Interviewer: The target is diamine N-acetyltransferase from Bacteroidota: MLIRKGVRKDLQRTLELIKELAVYEREPDAVIINEEILNEEGFGENPLFEFFVAELDNTIVGIALFYYRFSTWKGRTLHLEDLIVDQNYRQKGIGEQLFNAVLKVAKEKNVGRMEWEALEWNTPALNFYKKYGTNIDEEWVLCKMTREGIQEYVNENL

The starting minibinder is: RDHPMTQDEFEAEMHDIIDNSEGLTEQDLKDKYFALYQEFLDQNDPSEMPFLIFADKRFARLLRAWRRENQ

In silico complex, binder last:
């Protein structure tokens, strides 16, 4: 099995994995991105994300997708957005190897932190992360304005 | 169970929580996921952390779909 940096040719299969997981999670219409968007946003003039692929017998069987943020206190930080392993290839350590590849990038880039999301009410998960050096930021909520909400507010008020 | 819960078993039980939700509240579903998560942690080692990190995203999506059908 090979863990390698994702490139343009991997985007079709990457999107397939994202969509297949969305269907399995009963959100078949939630993925609004397409290969053209992934190509522009990942490999265009201002790349927004990077990813690793897990390749087995010339088949991509997993991905880990991440991007950088900037913290005014900590500098460059790394956000792990998604990690997907093909259902037929679980229990082979693929997820761990993908995660470790991202963690290795975090070390190499000397990021101020690496972060991911968790359910705030999932106490077992939060306690598990704390045990392994994770600082849980319980005071802040993530506020989101939808695309439609942004458009409506701007069109009506600005 | 005569072995540590596998990732496949965890995901199947995660979906079963939603599929067997007749008459249950959202809090009931969260409590079942909490118990499932704890059982997996008790039976497995830290190498499963990457799987567990993204299990929350998966359950959150299932729960969102459940809300749409049960409002």
């Amino acid at each position: 099995m090979l863990i390698r940096k994702g490139v343009r040719k991997d985007l079709q299969r990457t999107l397939e994995l994202i969509k297949e997981l969305a269907v399995y999670e009963r959100e078949p219409d939630a993925v609004i991105i397409n290969e053209e968007i992934l190509n522009e946003e990942g490999f265009g003039e201002n790349p927004l994300f990077e990813f690793f692929v897990a390749e087995l017998d010339n088949t991509i069987v997993g991905i880990a997708l991440f991007y950088y943020r900037f913290s005014t206190w900590k500098g460059r930080t790394l956000h792990l957005e998604d990690l997907i392993v093909d259902q037929n290839y679980r229990q082979k350590g693929i997820g761990e190897q993908l995660f470790n590849a991202v963690l290795k990038v975090a070390k190499e880039k000397n990021v101020g932190r690496m972060e991911w999301e968790a359910l705030e009410w999932n106490t077992p998960a939060l306690n598990f992360y704390k045990k392994y050096g994770t600082n849980i930021d319980e005071e802040w909520v993530l506020c989101k304005m939808t695309r439609e909400g942004i458009q409506e507010y701007v069109n009506e008020n600005l | 169970r005569d072995h540590p819960m596998t990732q496949d078993e965890f995901e199947a039980e995660m979906h079963d929580i939603i599929d067997n939700s007749e008459g249950l509240t959202e809090q009931d579903l969260k409590d079942k996921y909490f118990a499932l998560y704890q059982e997996f942690l008790d039976q497995n080692d830290p190498s499963e952390m990457p799987f567990l990190i993204f299990a929350d995203k998966r359950f959150a999506r299932l729960l969102r779909a459940w809300r749409r059908e049960n409002q």

Designer: All structures and changes in binding here are computed, not measured.

Interviewer: The first variant changes the binder's P to F at position 46 and S to K at 47. The proline rests on target Y132, and the serine grazes E96. What happens?

Designer: It ranks about level, so the parent stays. The phenylalanine adds target F128 and the lysine lies against E96, with no evident benefit.

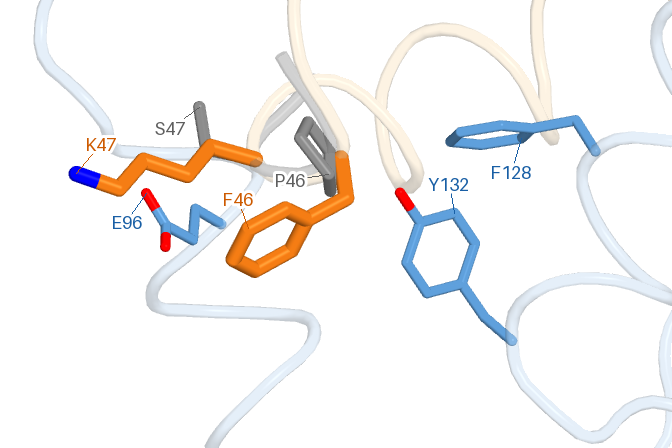
P to F at 46 and S to K at 47, with old side chains gray, new ones orange, and target E96, F128 and Y132 blue. In every panel, a dashed line is a polar contact in that particular model; a bond that most other predictions lack is treated as absent in the text.

Interviewer: What about L to W at position 41 with M to L at 49? The leucine touches target P124 and F128; the methionine, F99, F128 and Y129.

Designer: Predicted affinity decreases. No reliable pose emerges, so a poorer fit to this hydrophobic patch is only a guess.

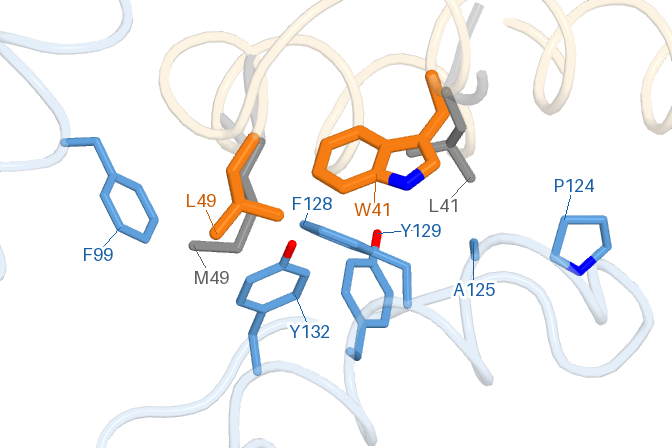
L to W at 41 and M to L at 49, near target F99, P124 and F128.

Interviewer: And P to N at position 50 with L to R at 62? The proline meets target G95, E96 and F99; the leucine, E25 and R26.

Designer: That ranks worse. The asparagine hydrogen-bonds to target E96's backbone, but the arginine sits near R26, where repulsion may cost more.

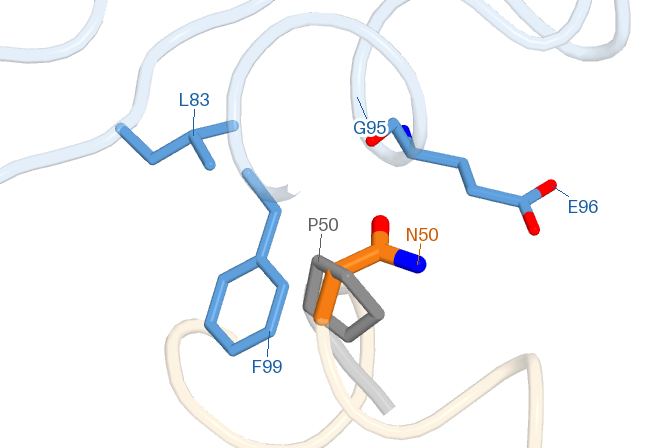
P to N at 50, near target G95, E96 and F99.

Interviewer: Take L to R at position 41, on target P124 and F128, with I to Q at 53, on F99, W116 and Y129.

Designer: It underperforms badly in silico, with no dependable pose. Both mutations put polar groups at hydrophobic contacts, a plausible cause.

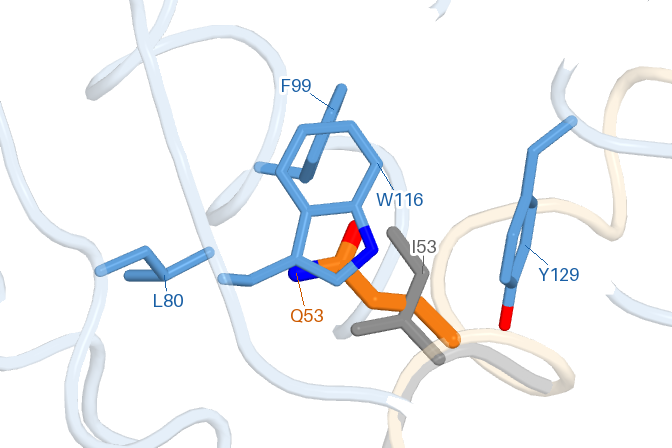
I to Q at 53, near target F99, W116 and Y129.

Interviewer: Next is Y to A at position 37 with R to D at 58. The tyrosine covers target N122, P124 and A125 and hydrogen-bonds to Y129. The arginine contacts L21 and L83 and salt-bridges E25.

Designer: The ranking hardly moves, and the parent stays. The alanine only grazes target N122, and the aspartate faces E25's like charge. New contacts, including binder L52 on target A125, may compensate.

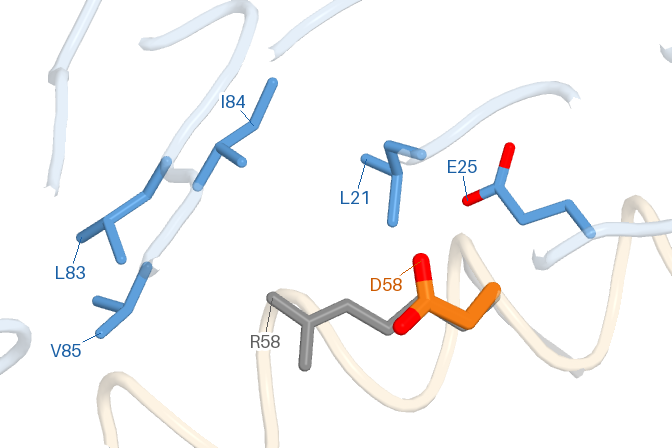
R to D at 58, near target L21, E25 and L83.

Interviewer: How about D to Y at position 8, which salt-bridges target R90, and K to W at 30, which leans on W121?

Designer: The predicted effect is negative. Losing the salt bridge could matter, but the pose is too uncertain to say.

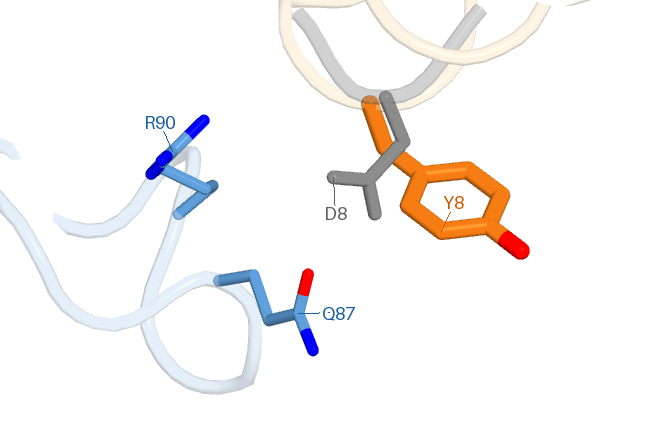
D to Y at 8, near target Q87 and R90.

Interviewer: Consider Y to T at position 37, again over target N122, P124 and A125, plus N to A at 44, a loop position without steady contact.

Designer: This ranks far better and becomes the parent. The threonine keeps that packing and hydrogen-bonds to target N122, while the alanine reaches F128. Smaller side chains may let the binder settle closer, though neither mutation can take sole credit.

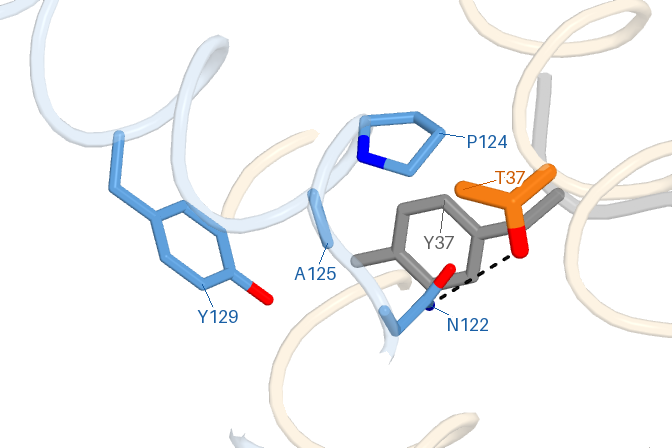
Y to T at 37, near target N122, P124, A125 and Y129.

Interviewer: On that parent, what of E to W at position 11 and D to W at 56? The glutamate pairs with target R90; the aspartate touches L119 and hydrogen-bonds to N122.

Designer: Predicted affinity decreases sharply. Binder W11 lies on target L21 and R90, and binder W56 along target E117 to L119. That packing apparently cannot replace the lost polar interactions.

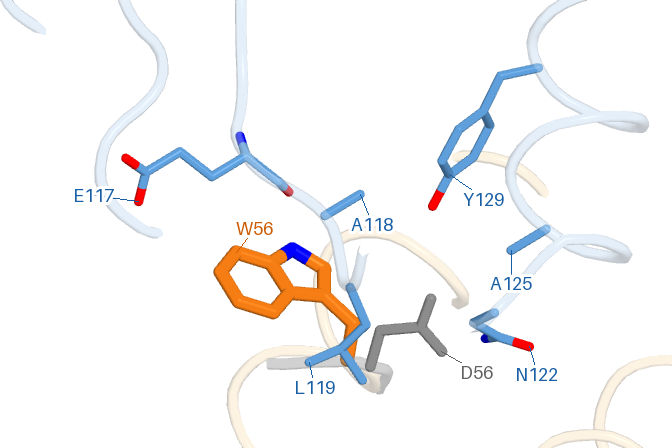
D to W at 56, near target E117, L119 and N122.

Interviewer: And I to D at position 18, which only brushes target R26?

Designer: It ranks worse. The aspartate gains a salt bridge to target R26 as binder D19 loses its own, so the mutation may sacrifice a hydrophobic residue merely to move a bridge.

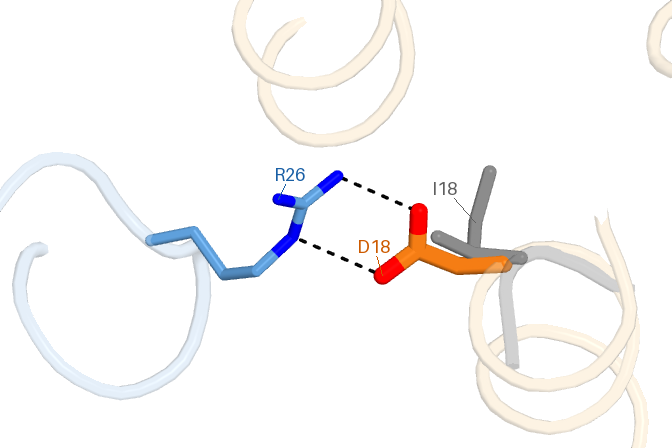
I to D at 18, near target R26.

Interviewer: What about T to A at position 37 with K to R at 57? They hydrogen-bond to target N122 and the E81 backbone, respectively.

Designer: The variant underperforms in silico. The arginine keeps its bond and adds a salt bridge to target D82, but the alanine scarcely reaches N122 and P124. Losing the threonine's contacts seems the likelier cause.

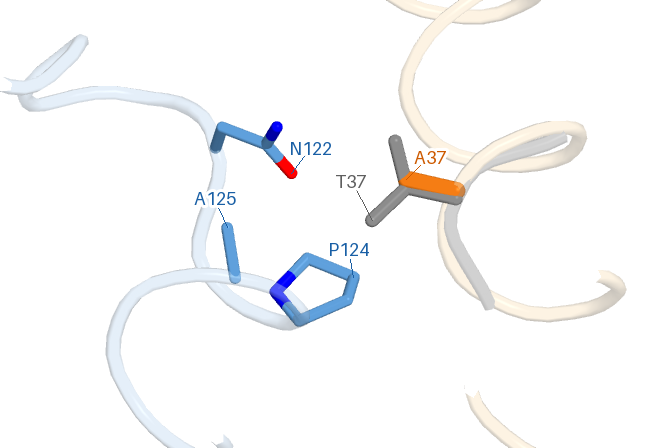
T to A at 37, near target N122, P124 and A125.

Interviewer: Then P to A at position 50, on target F99, and F to L at 54, on L80, D82 and L83?

Designer: Predicted affinity is about unchanged, and neither is kept. The alanine touches target G95 and F99, and the leucine shifts to L83, I84 and V85, perhaps an even trade.

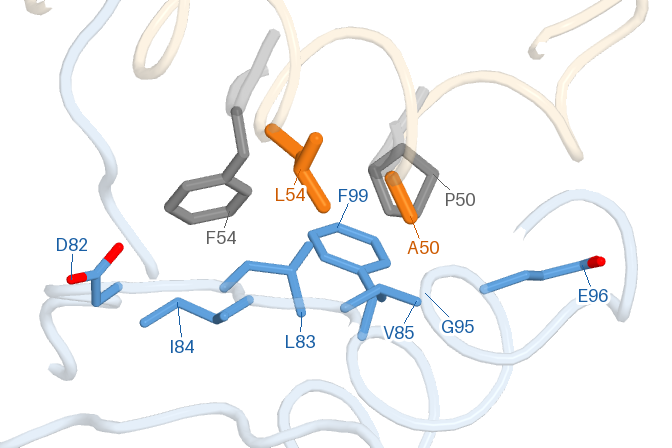
P to A at 50 and F to L at 54, near target L83, V85 and F99.

Interviewer: Take D to N at position 19, paired with target R26, and M to Q at 49, among F99, F128 and Y129.

Designer: The predicted effect is strongly negative. The salt bridge becomes a hydrogen bond, and the glutamine retains only target F128. An amide probably suits this aromatic pocket poorly, though both mutations may contribute.

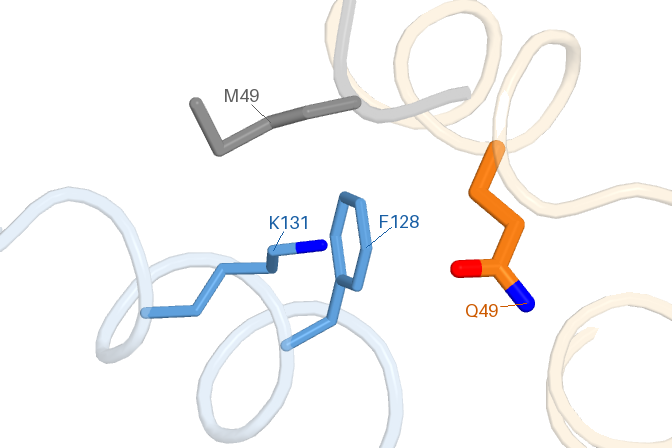
M to Q at 49, near target F128 and K131, with the old binder overlaid on the new pose.

Interviewer: How does K to D at position 30 fare with I to Y at 53? The lysine touches target W121; the isoleucine, F99, W116 and Y129.

Designer: It ranks far worse and yields no trustworthy pose. Tyrosine may overfill the pocket, or aspartate may pack poorly against target W121.

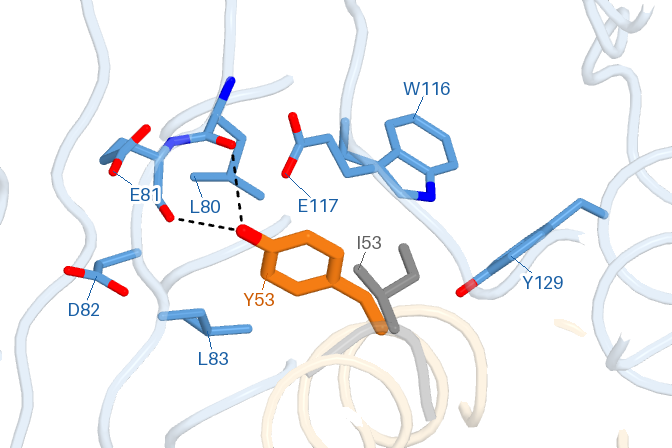
I to Y at 53, near target L80, W116 and Y129.

Interviewer: And S to R at position 47, which skims target E96, with D to H at 56, which contacts L119 and N122?

Designer: Predicted affinity decreases steeply. The arginine lies against target E96, and the histidine keeps L119 but loses the N122 hydrogen bond, which may be the costly part.

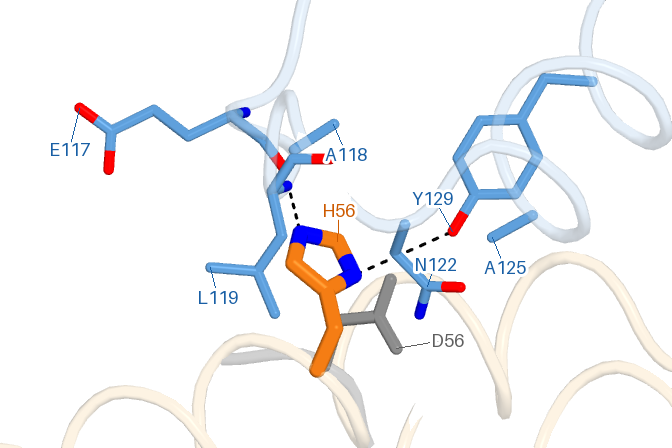
D to H at 56, near target L119 and N122.

Interviewer: What about M to F at position 49 and I to L at 53? Together they contact target F99, W116, F128 and Y129.

Designer: The pair underperforms heavily in silico. The phenylalanine touches more of the aromatic cluster, the leucine loses packing against target Y129, and binder D8 loses its bridge to target R90. Shape may matter more here than hydrophobicity alone.

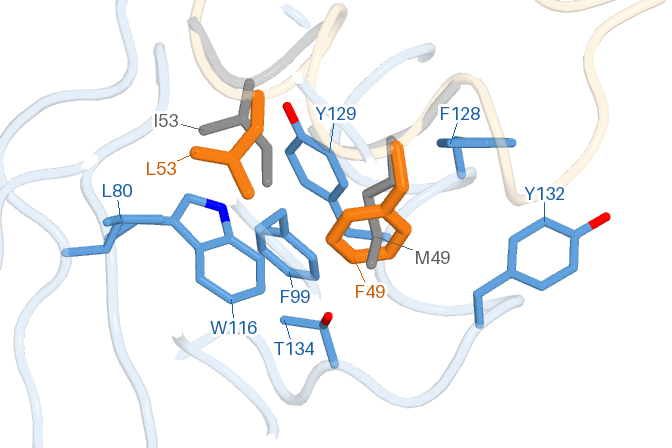
M to F at 49 and I to L at 53, near target F99, W116, F128 and Y129.

Interviewer: And L to V at position 41 alone, against target P124 and F128?

Designer: Predicted affinity increases, making this the parent. Valine keeps those contacts, while binder L52 reaches target Y129 and binder D56 regains a hydrogen bond to target L119's backbone. The shorter side chain may help its neighbors seat.

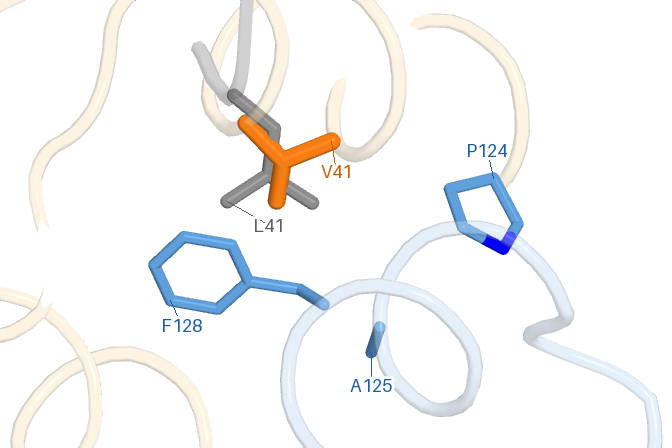
L to V at 41, near target P124, A125 and F128.

Interviewer: Next come F to V at position 34, on target T123 and P124, and F to E at 51, just brushing R90.

Designer: This outperforms the parent in silico and replaces it. The valine sits on target W121 and P124, and the glutamate salt-bridges R90. That charge pairing plausibly helps, but its effect is not isolated.

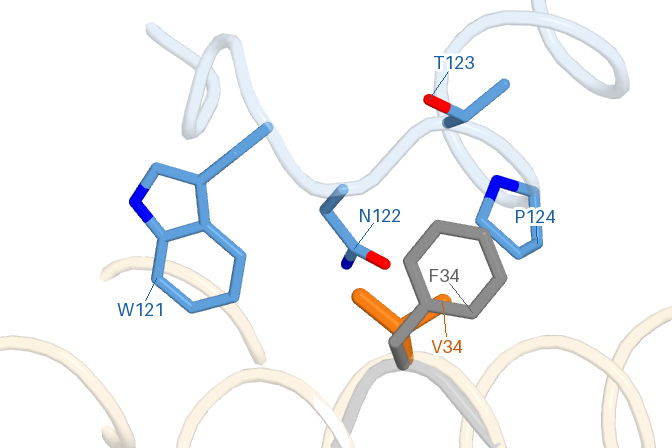
F to V at 34, near target W121, T123 and P124.

Interviewer: What of D to E at position 8 and E to A at 11? Both salt-bridge target R90, and the glutamate also touches Y24, close to E25.

Designer: The predicted effect is neutral, so the parent stays. Both bridges disappear, leaving glancing contacts. Binder E51 may suffice for target R90, or reduced repulsion from target E25 may offset the loss.

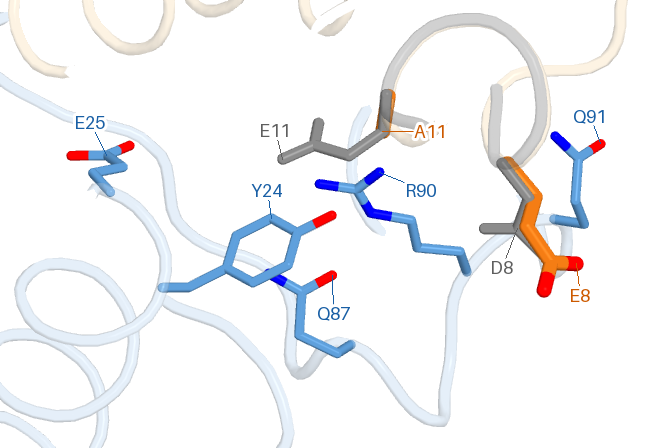
D to E at 8 and E to A at 11, near target Y24, E25, R90 and Q91.

Interviewer: And D to F at position 56, hydrogen-bonded to target L119 and N122, with L to K at 62, on E25 and R26?

Designer: That ranks far worse. The phenylalanine trades those bonds for packing against target A125 and Y129. The lysine bonds to E25's backbone but nears positive R26, and binder E51 loses its salt bridge. Lost polar contacts and repulsion could both contribute.

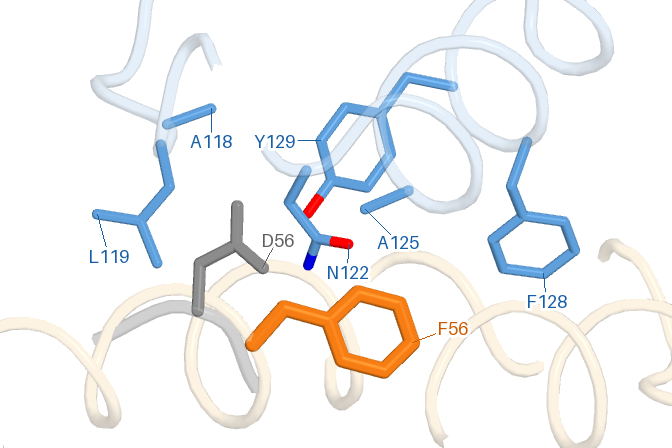
D to F at 56, near target L119, N122, A125 and Y129.

Interviewer: Which design ranks best overall?

Designer: The one carrying F to V at position 34, Y to T at 37, L to V at 41, N to A at 44 and F to E at 51. It ranks far better than the start, with a confidently predicted interface: RDHPMTQDEFEAEMHDIIDNSEGLTEQDLKDKYVALTQEFVDQADPSEMPELIFADKRFARLLRAWRRENQ

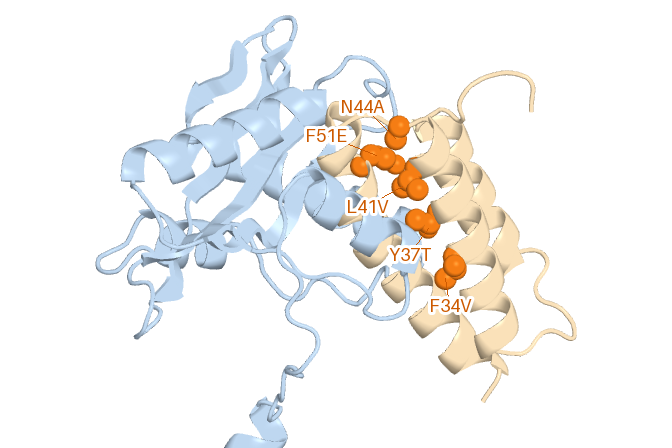
The final complex, with the target pale blue, the binder pale orange and the mutated side chains as orange spheres.

Interviewer: What does this target want from a binder?

Designer: The predictions favor binder M49 and I53 in the target's aromatic pocket of F99, W116, F128 and Y129, and binder D56 hydrogen-bonding to target L119 and N122. Along target W121 to F128, they favor compact binder residues: V34, T37, V41 and A44. Acidic side chains, such as binder D19 and E51, suit target R26 and R90, while binder positions 46, 54 and 58 appear more tolerant.

They disfavor polar or reshaped side chains at binder positions 49 and 53, rings at 56, and positive charge at 62 beside target R26. Those warnings come from paired mutations, so each position's share remains an inference.